# Reading an antibody interface with Q10081, replacement by replacement

The target is the protein with UniProt accession Q10081.

Target sequence: MSNLEFVYKYFNSLDVKELYDIYLLRTNVFVVEQKCAYPEVDEIDLKCGHLMLRNANGKLVAYARLIPEQQQTVRIGRVVVDPDERKNGYGRKLMLQALETSKQEFSSSKTFVLSSQEYAQPLYRSVGFKKCSDAYLEDGIPHVEMRLEL

Starting antibody Fv, numbered sequentially along each chain: VH: EVQLLESGGGLVQPGGSLRLSCAASGFTFSSYAMSWVRQAPGKGLEWVSLISGSGDATHYADSVKGRFTISRDNSKNTLYLQMNSLRAEDTAVYYCARTEDTGYNYYHMDVWGQGTTVTVSS VL: QAVLTQPASLSASPGASASLTCTLRSGINVGTYKIYWYQQKPGSPPQYLLRYMSDSDKQQGSGVPSRFSGSKDASANAGILLISGLQSEDEADYYCMIWYNWAWVFGGGTKLTVL

Every structure and binding outcome described here is a computational prediction, not a measurement.

## 1. Light M53R

What does light M53R do to the interaction with the target? It is predicted to loosen it.

Light M53, in CDR-L2, has no consistent contact with the target. With arginine there, the complex cannot be modelled reliably, so the contacts offer no explanation. The starting design remains the parent sequence, the one each candidate is built on and compared with.

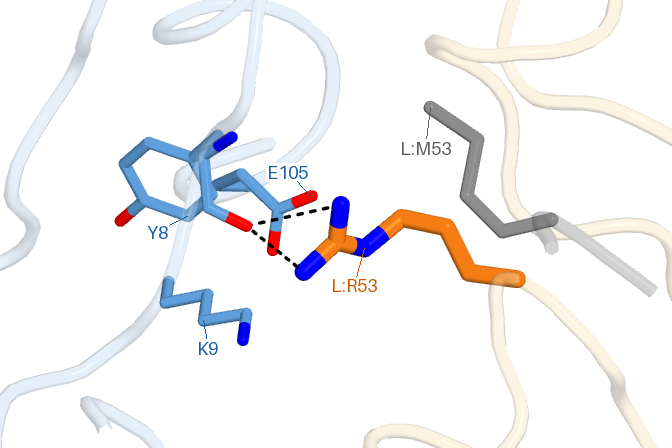
Light M53R, with the old side chain in gray, the new one in orange and target Y8, K9 and E105 in blue. In every panel, a dashed line is a polar contact in that particular model; the discussion ignores those that don't recur across predictions.

## 2. Heavy Y106H

Does binding drop with heavy Y106H? Yes, predicted binding drops.

Heavy Y106, in CDR-H3, rests against target S108 and hydrogen bonds through its backbone to target S107. The smaller, more polar histidine may cover this loop less well, though its placement is uncertain. Tyrosine stays.

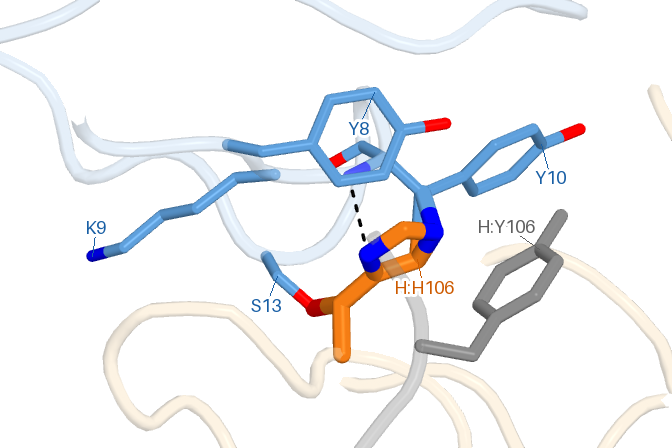
Heavy Y106H, with the old binder laid onto the new pose and target Y8, K9, Y10 and S13 drawn.

## 3. Heavy A57N

Does the antibody attach better after heavy A57N? No, it is expected to attach about as before.

Heavy A57, in CDR-H2, only grazes target Q72, so there is probably little to lose here. The prediction leaves the asparagine's contacts unresolved, and the parent sequence is unchanged.

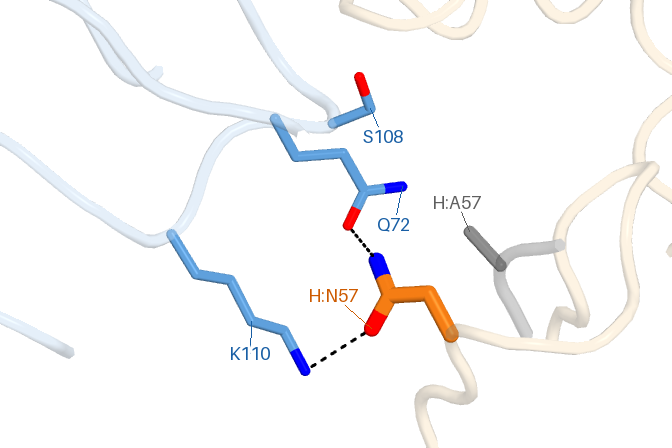
Heavy A57N with target Q72, S108 and K110.

## 4. Light M53K

Is light M53K neutral for binding? No, it is predicted to be highly beneficial.

Where methionine has no lasting partner, lysine forms a salt bridge with E105 on a target helix. It may also ease the repulsion between that glutamate and nearby light D57. Charge cannot be the whole story, since arginine fares worse here; perhaps lysine's compact tip fits where a broad guanidinium group does not. This candidate becomes the parent sequence.

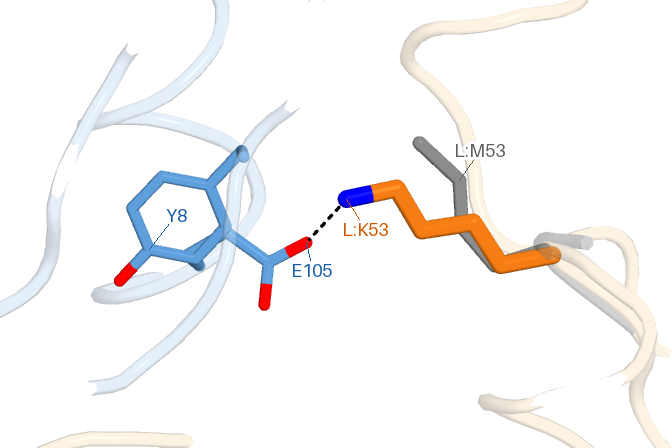
Light M53K with target Y8 and E105.

## 5. Light Y33E

Is the light Y33E candidate a better binder than the parent sequence? No, it is modelled as a far poorer one.

Light Y33, in CDR-L1, hydrogen bonds to target E100 and lies against target Q104. No dependable pose emerges for glutamate, but losing the ring and bringing a negative charge toward E100 are both plausible costs. The replacement is dropped.

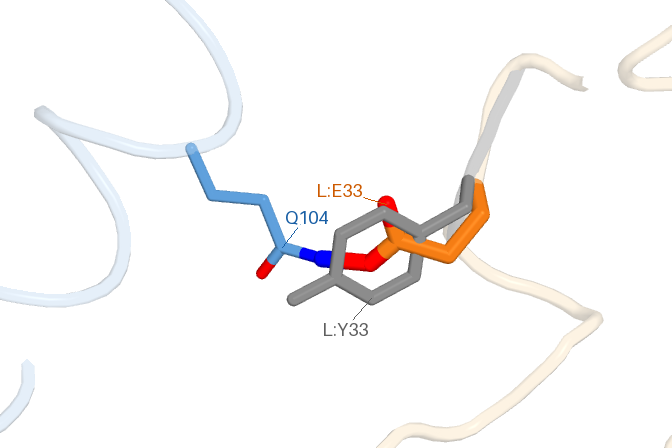
Light Y33E, with the old binder laid onto the new pose and target Q104 drawn.

## 6. Heavy N105V + light W102G

What does heavy N105V + light W102G do to the interaction? It greatly loosens it in the prediction.

Heavy N105, in CDR-H3, hydrogen bonds to the backbone of target E105, F106 and S107, and to the S107 side chain. Light W102, in CDR-L3, nestles against target K103, F112 and L150 and bonds to the backbone of target S109.

Valine's side chain cannot hydrogen bond, and glycine has nothing to pack with. The new pose is uncertain, and either replacement could be responsible. Neither is kept.

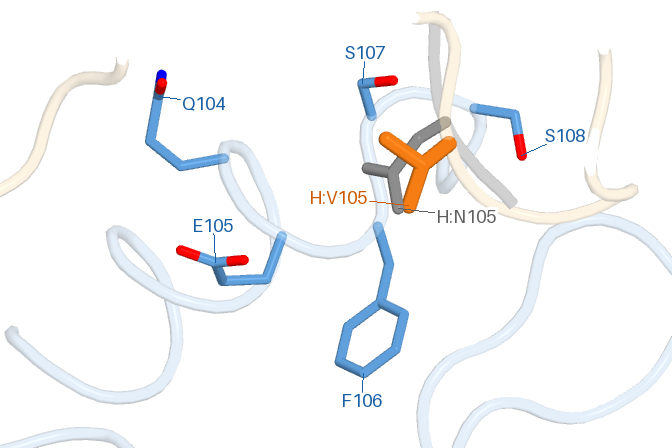
Heavy N105V with target Q104, E105, F106, S107 and S108.

## 7. Heavy A57S + light W102Y

Does binding fall with heavy A57S + light W102Y? No, computed binding climbs.

Heavy S57 only brushes target Q72, as alanine does. Light Y102 keeps tryptophan's packing against target K103 and L150 and its hydrogen bond to the S109 backbone, while trading F112 for packing against S109 and K110. Elsewhere, heavy Y106 stops leaning on target S107.

Tyrosine's slimmer ring may suit this loop, but neither replacement is tested alone, so neither can take the credit. Both enter the parent sequence.

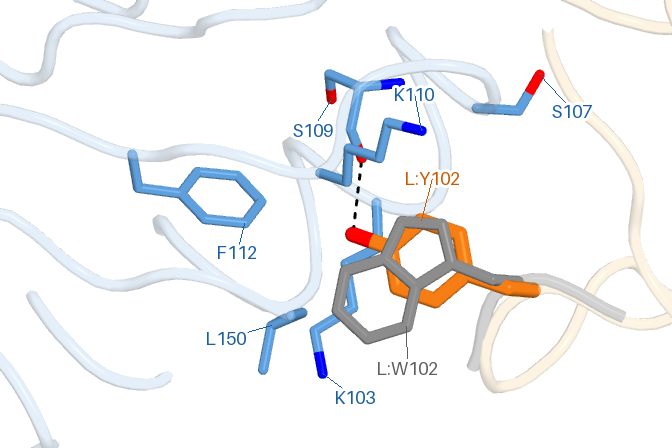
Light W102Y with target K103, S107, S109, K110, F112 and L150.

## 8. Light K34Q

After light K34Q, does the antibody attach better? No, it is predicted to attach far less well.

Light K34, in CDR-L1, makes a salt bridge with target E105 and a hydrogen bond from its backbone to target Q104. Neutral glutamine hardly reaches either. Heavy N105 also loses its bonds to target F106 and S107. New contacts, heavy S57 with target K110 and heavy Y104 with target E69, apparently do not compensate. Lysine stays.

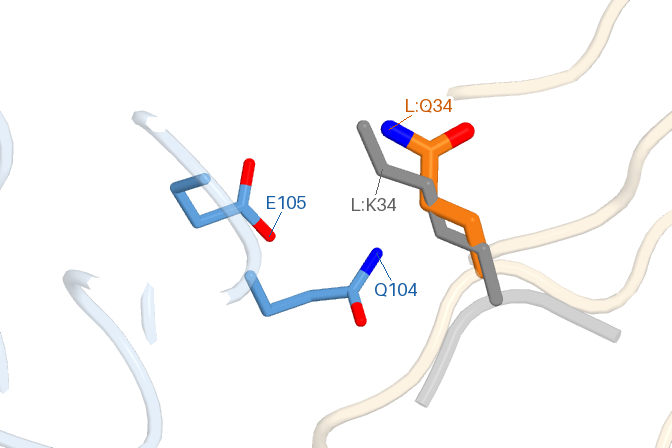
Light K34Q with target Q104 and E105.

## 9. Light K34R

Is light K34R a neutral change? No, it benefits modelled binding.

Arginine preserves both the salt bridge to target E105 and the backbone bond to target Q104. The gains lie elsewhere: heavy N105 now packs against target E105, heavy Y106 regains its packing with target S107, and light W99 bonds to the backbone of target K103. The longer cation may let its neighbours settle more snugly. It is carried forward.

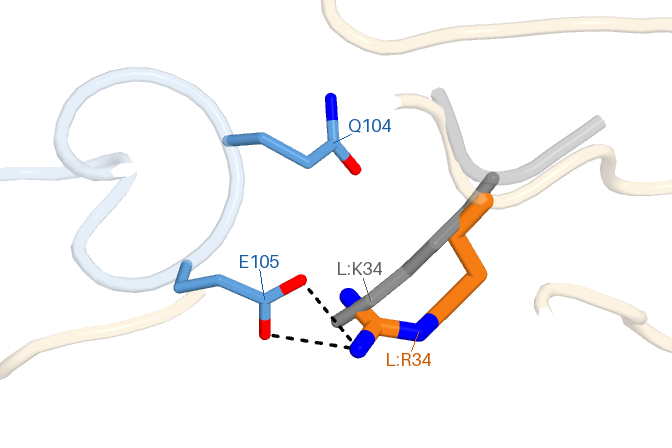
Light K34R with target Q104 and E105.

## 10. Light Y33N

Does light Y33N make a better binder than the parent sequence? No, a much poorer one is predicted.

In this parent sequence, light Y33 both hydrogen bonds to target E100 and presses against it. Asparagine cannot be placed with confidence, but is probably too short to do the same. Since it is uncharged, repulsion alone seems unlikely to explain this position's sensitivity. The candidate is set aside.

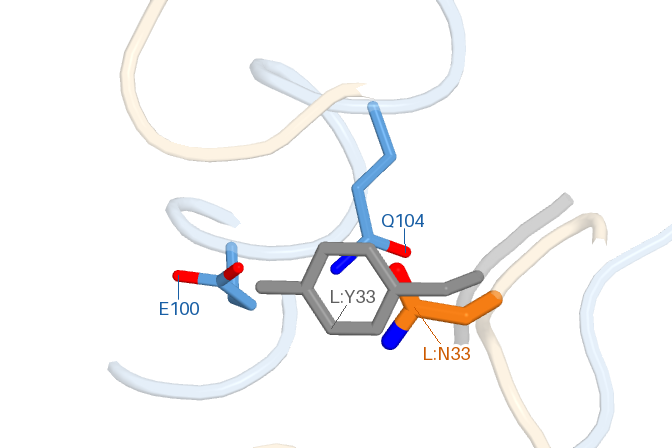
Light Y33N with target E100 and Q104.

## 11. Heavy N105T

How does heavy N105T affect the interaction? It is computed to tighten it.

Threonine keeps the hydrogen bond to the backbone of target E105, but gives up asparagine's packing there and its bonds to target F106 and S107. Backbone bonds from heavy Y104 to target S108 and from light R34 to target Q104 also go. In exchange, heavy H59 and Y106 both hydrogen bond to target S108, with H59 packing against it too.

The smaller residue may let the heavy chain reseat around S108, though the contacts alone do not show why the trade pays. Threonine joins the parent sequence.

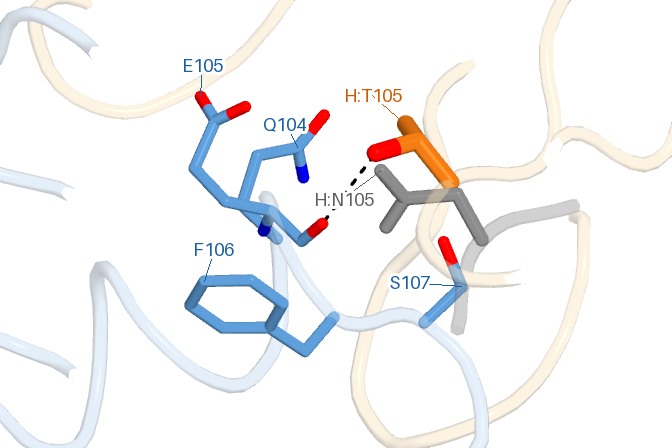
Heavy N105T with target Q104, E105, F106 and S107.

## 12. Light Y33D

Does binding drop with light Y33D? Yes, predicted binding drops steeply.

Aspartate hydrogen bonds to target Q104, but tyrosine's bond and packing with target E100 are gone. A short, acidic side chain is probably a poor partner for that glutamate. Heavy H59 and Y106 also lose their bonds to target S108, although heavy Y104 gains bonds there and heavy S57 packs against target Q72. The parent sequence stands.

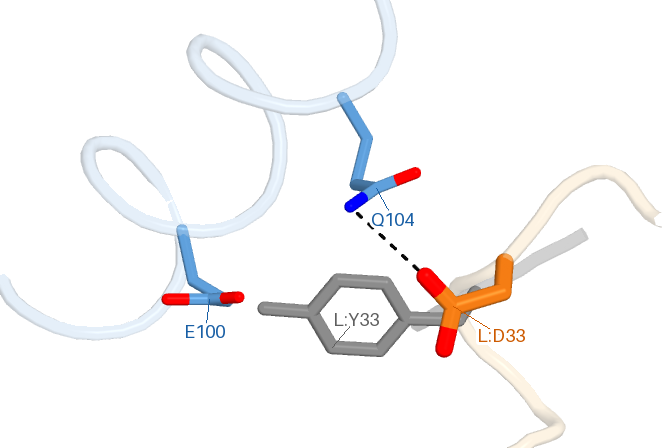
Light Y33D with target E100 and Q104.

## 13. Light Y33D + light Y102D

Does the antibody attach better with light Y33D + light Y102D? No, it is expected to attach much less well.

Light Y33 holds target E100, while light Y102 lies against target K103, S107, S109, K110 and L150 and bonds to the S109 backbone. With both rings replaced, no trustworthy pose appears. Any attraction between light D102 and the target lysines fails to rescue the pair, but Y33D is very damaging alone, so the effect of Y102D is unclear. Neither is kept.

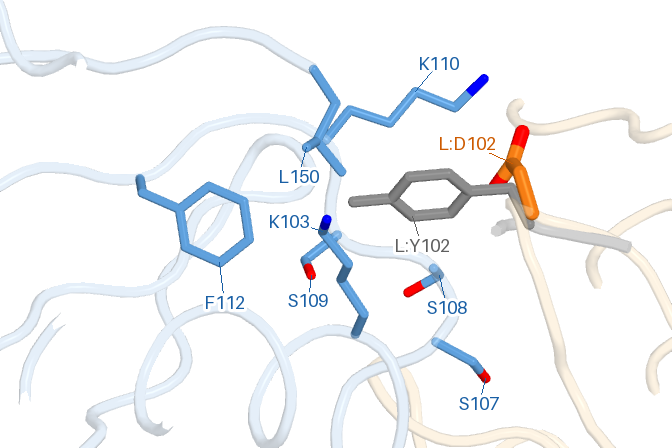
Light Y102D with target K103, S107, S108, S109, K110, F112 and L150.

## 14. Light T32Y + light Y33Q

Is light T32Y + light Y33Q neutral for binding? No, it is predicted to be strongly detrimental.

Light T32, in CDR-L1, hydrogen bonds to target Q97 and, like light Y33, sits against target E100. The new Y32 packs against target F6 and Q97 and bonds through its backbone to target Q104, which light Q33 also bonds to. Neither engages E100.

Light R34 regains its bond to target Q104, but heavy H59 and Y106 lose theirs to target S108, and light Y102 leaves target K103. Losing E100 is a plausible cause, though the replacements cannot be judged separately. The parent sequence is retained.

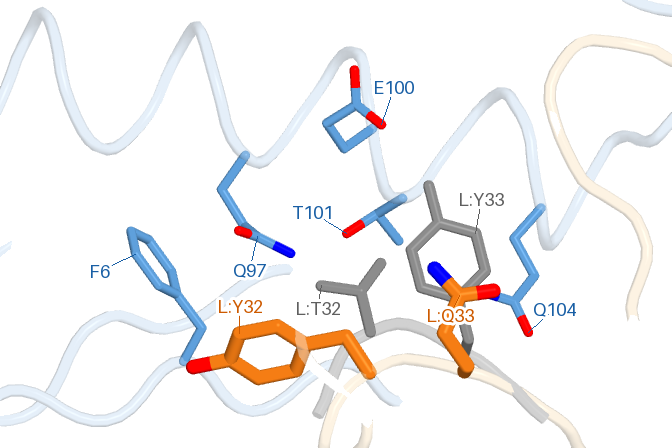
Light T32Y + light Y33Q with target F6, Q97, E100, T101 and Q104.

## The resulting design

Candidate 11 is the best overall, with a confidently modelled interface and far better predicted binding than the start. It carries heavy A57S + N105T and light K34R + M53K + W102Y.

Its sequence: VH: EVQLLESGGGLVQPGGSLRLSCAASGFTFSSYAMSWVRQAPGKGLEWVSLISGSGDSTHYADSVKGRFTISRDNSKNTLYLQMNSLRAEDTAVYYCARTEDTGYTYYHMDVWGQGTTVTVSS VL: QAVLTQPASLSASPGASASLTCTLRSGINVGTYRIYWYQQKPGSPPQYLLRYKSDSDKQQGSGVPSRFSGSKDASANAGILLISGLQSEDEADYYCMIWYNYAWVFGGGTKLTVL

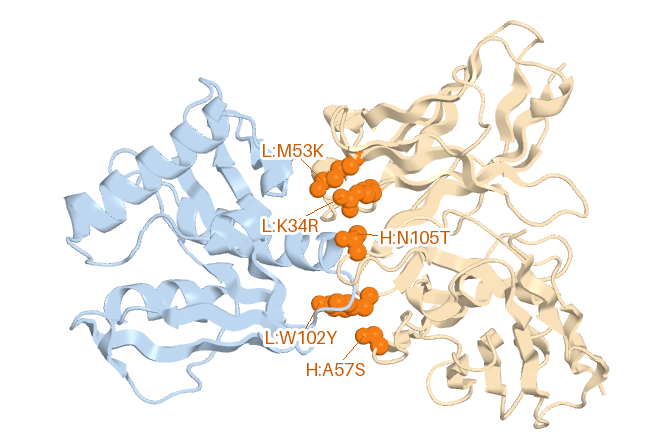
The whole final complex, with the target in pale blue, the binder in pale orange and side chains that differ from the start as orange spheres.

## What this target wants from a binder

Along the target helix, the predictions favor positive charge around E105, specifically arginine at light 34 and lysine at light 53. Beside target E100 they favor tyrosine at light 33, which supplies both packing and a hydrogen bond, with light T32 reaching target Q97.

Along the target loop from F106 to K110, they favor aromatic packing combined with backbone hydrogen bonds, supplied by heavy Y104 and Y106 and light W99 and Y102. Small, polar threonine does best among the residues tried at heavy 105, and heavy H59 helps hold target S108. Heavy 57 seems more tolerant, though its serine bonds to target Q72 in the final model.

The predictions argue against neutral glutamine at light 34, arginine at light 53, histidine at heavy 106, and valine at heavy 105 together with glycine at light 102. Most consistently, they argue against exchanging the ring of light Y33 for an acid or an amide.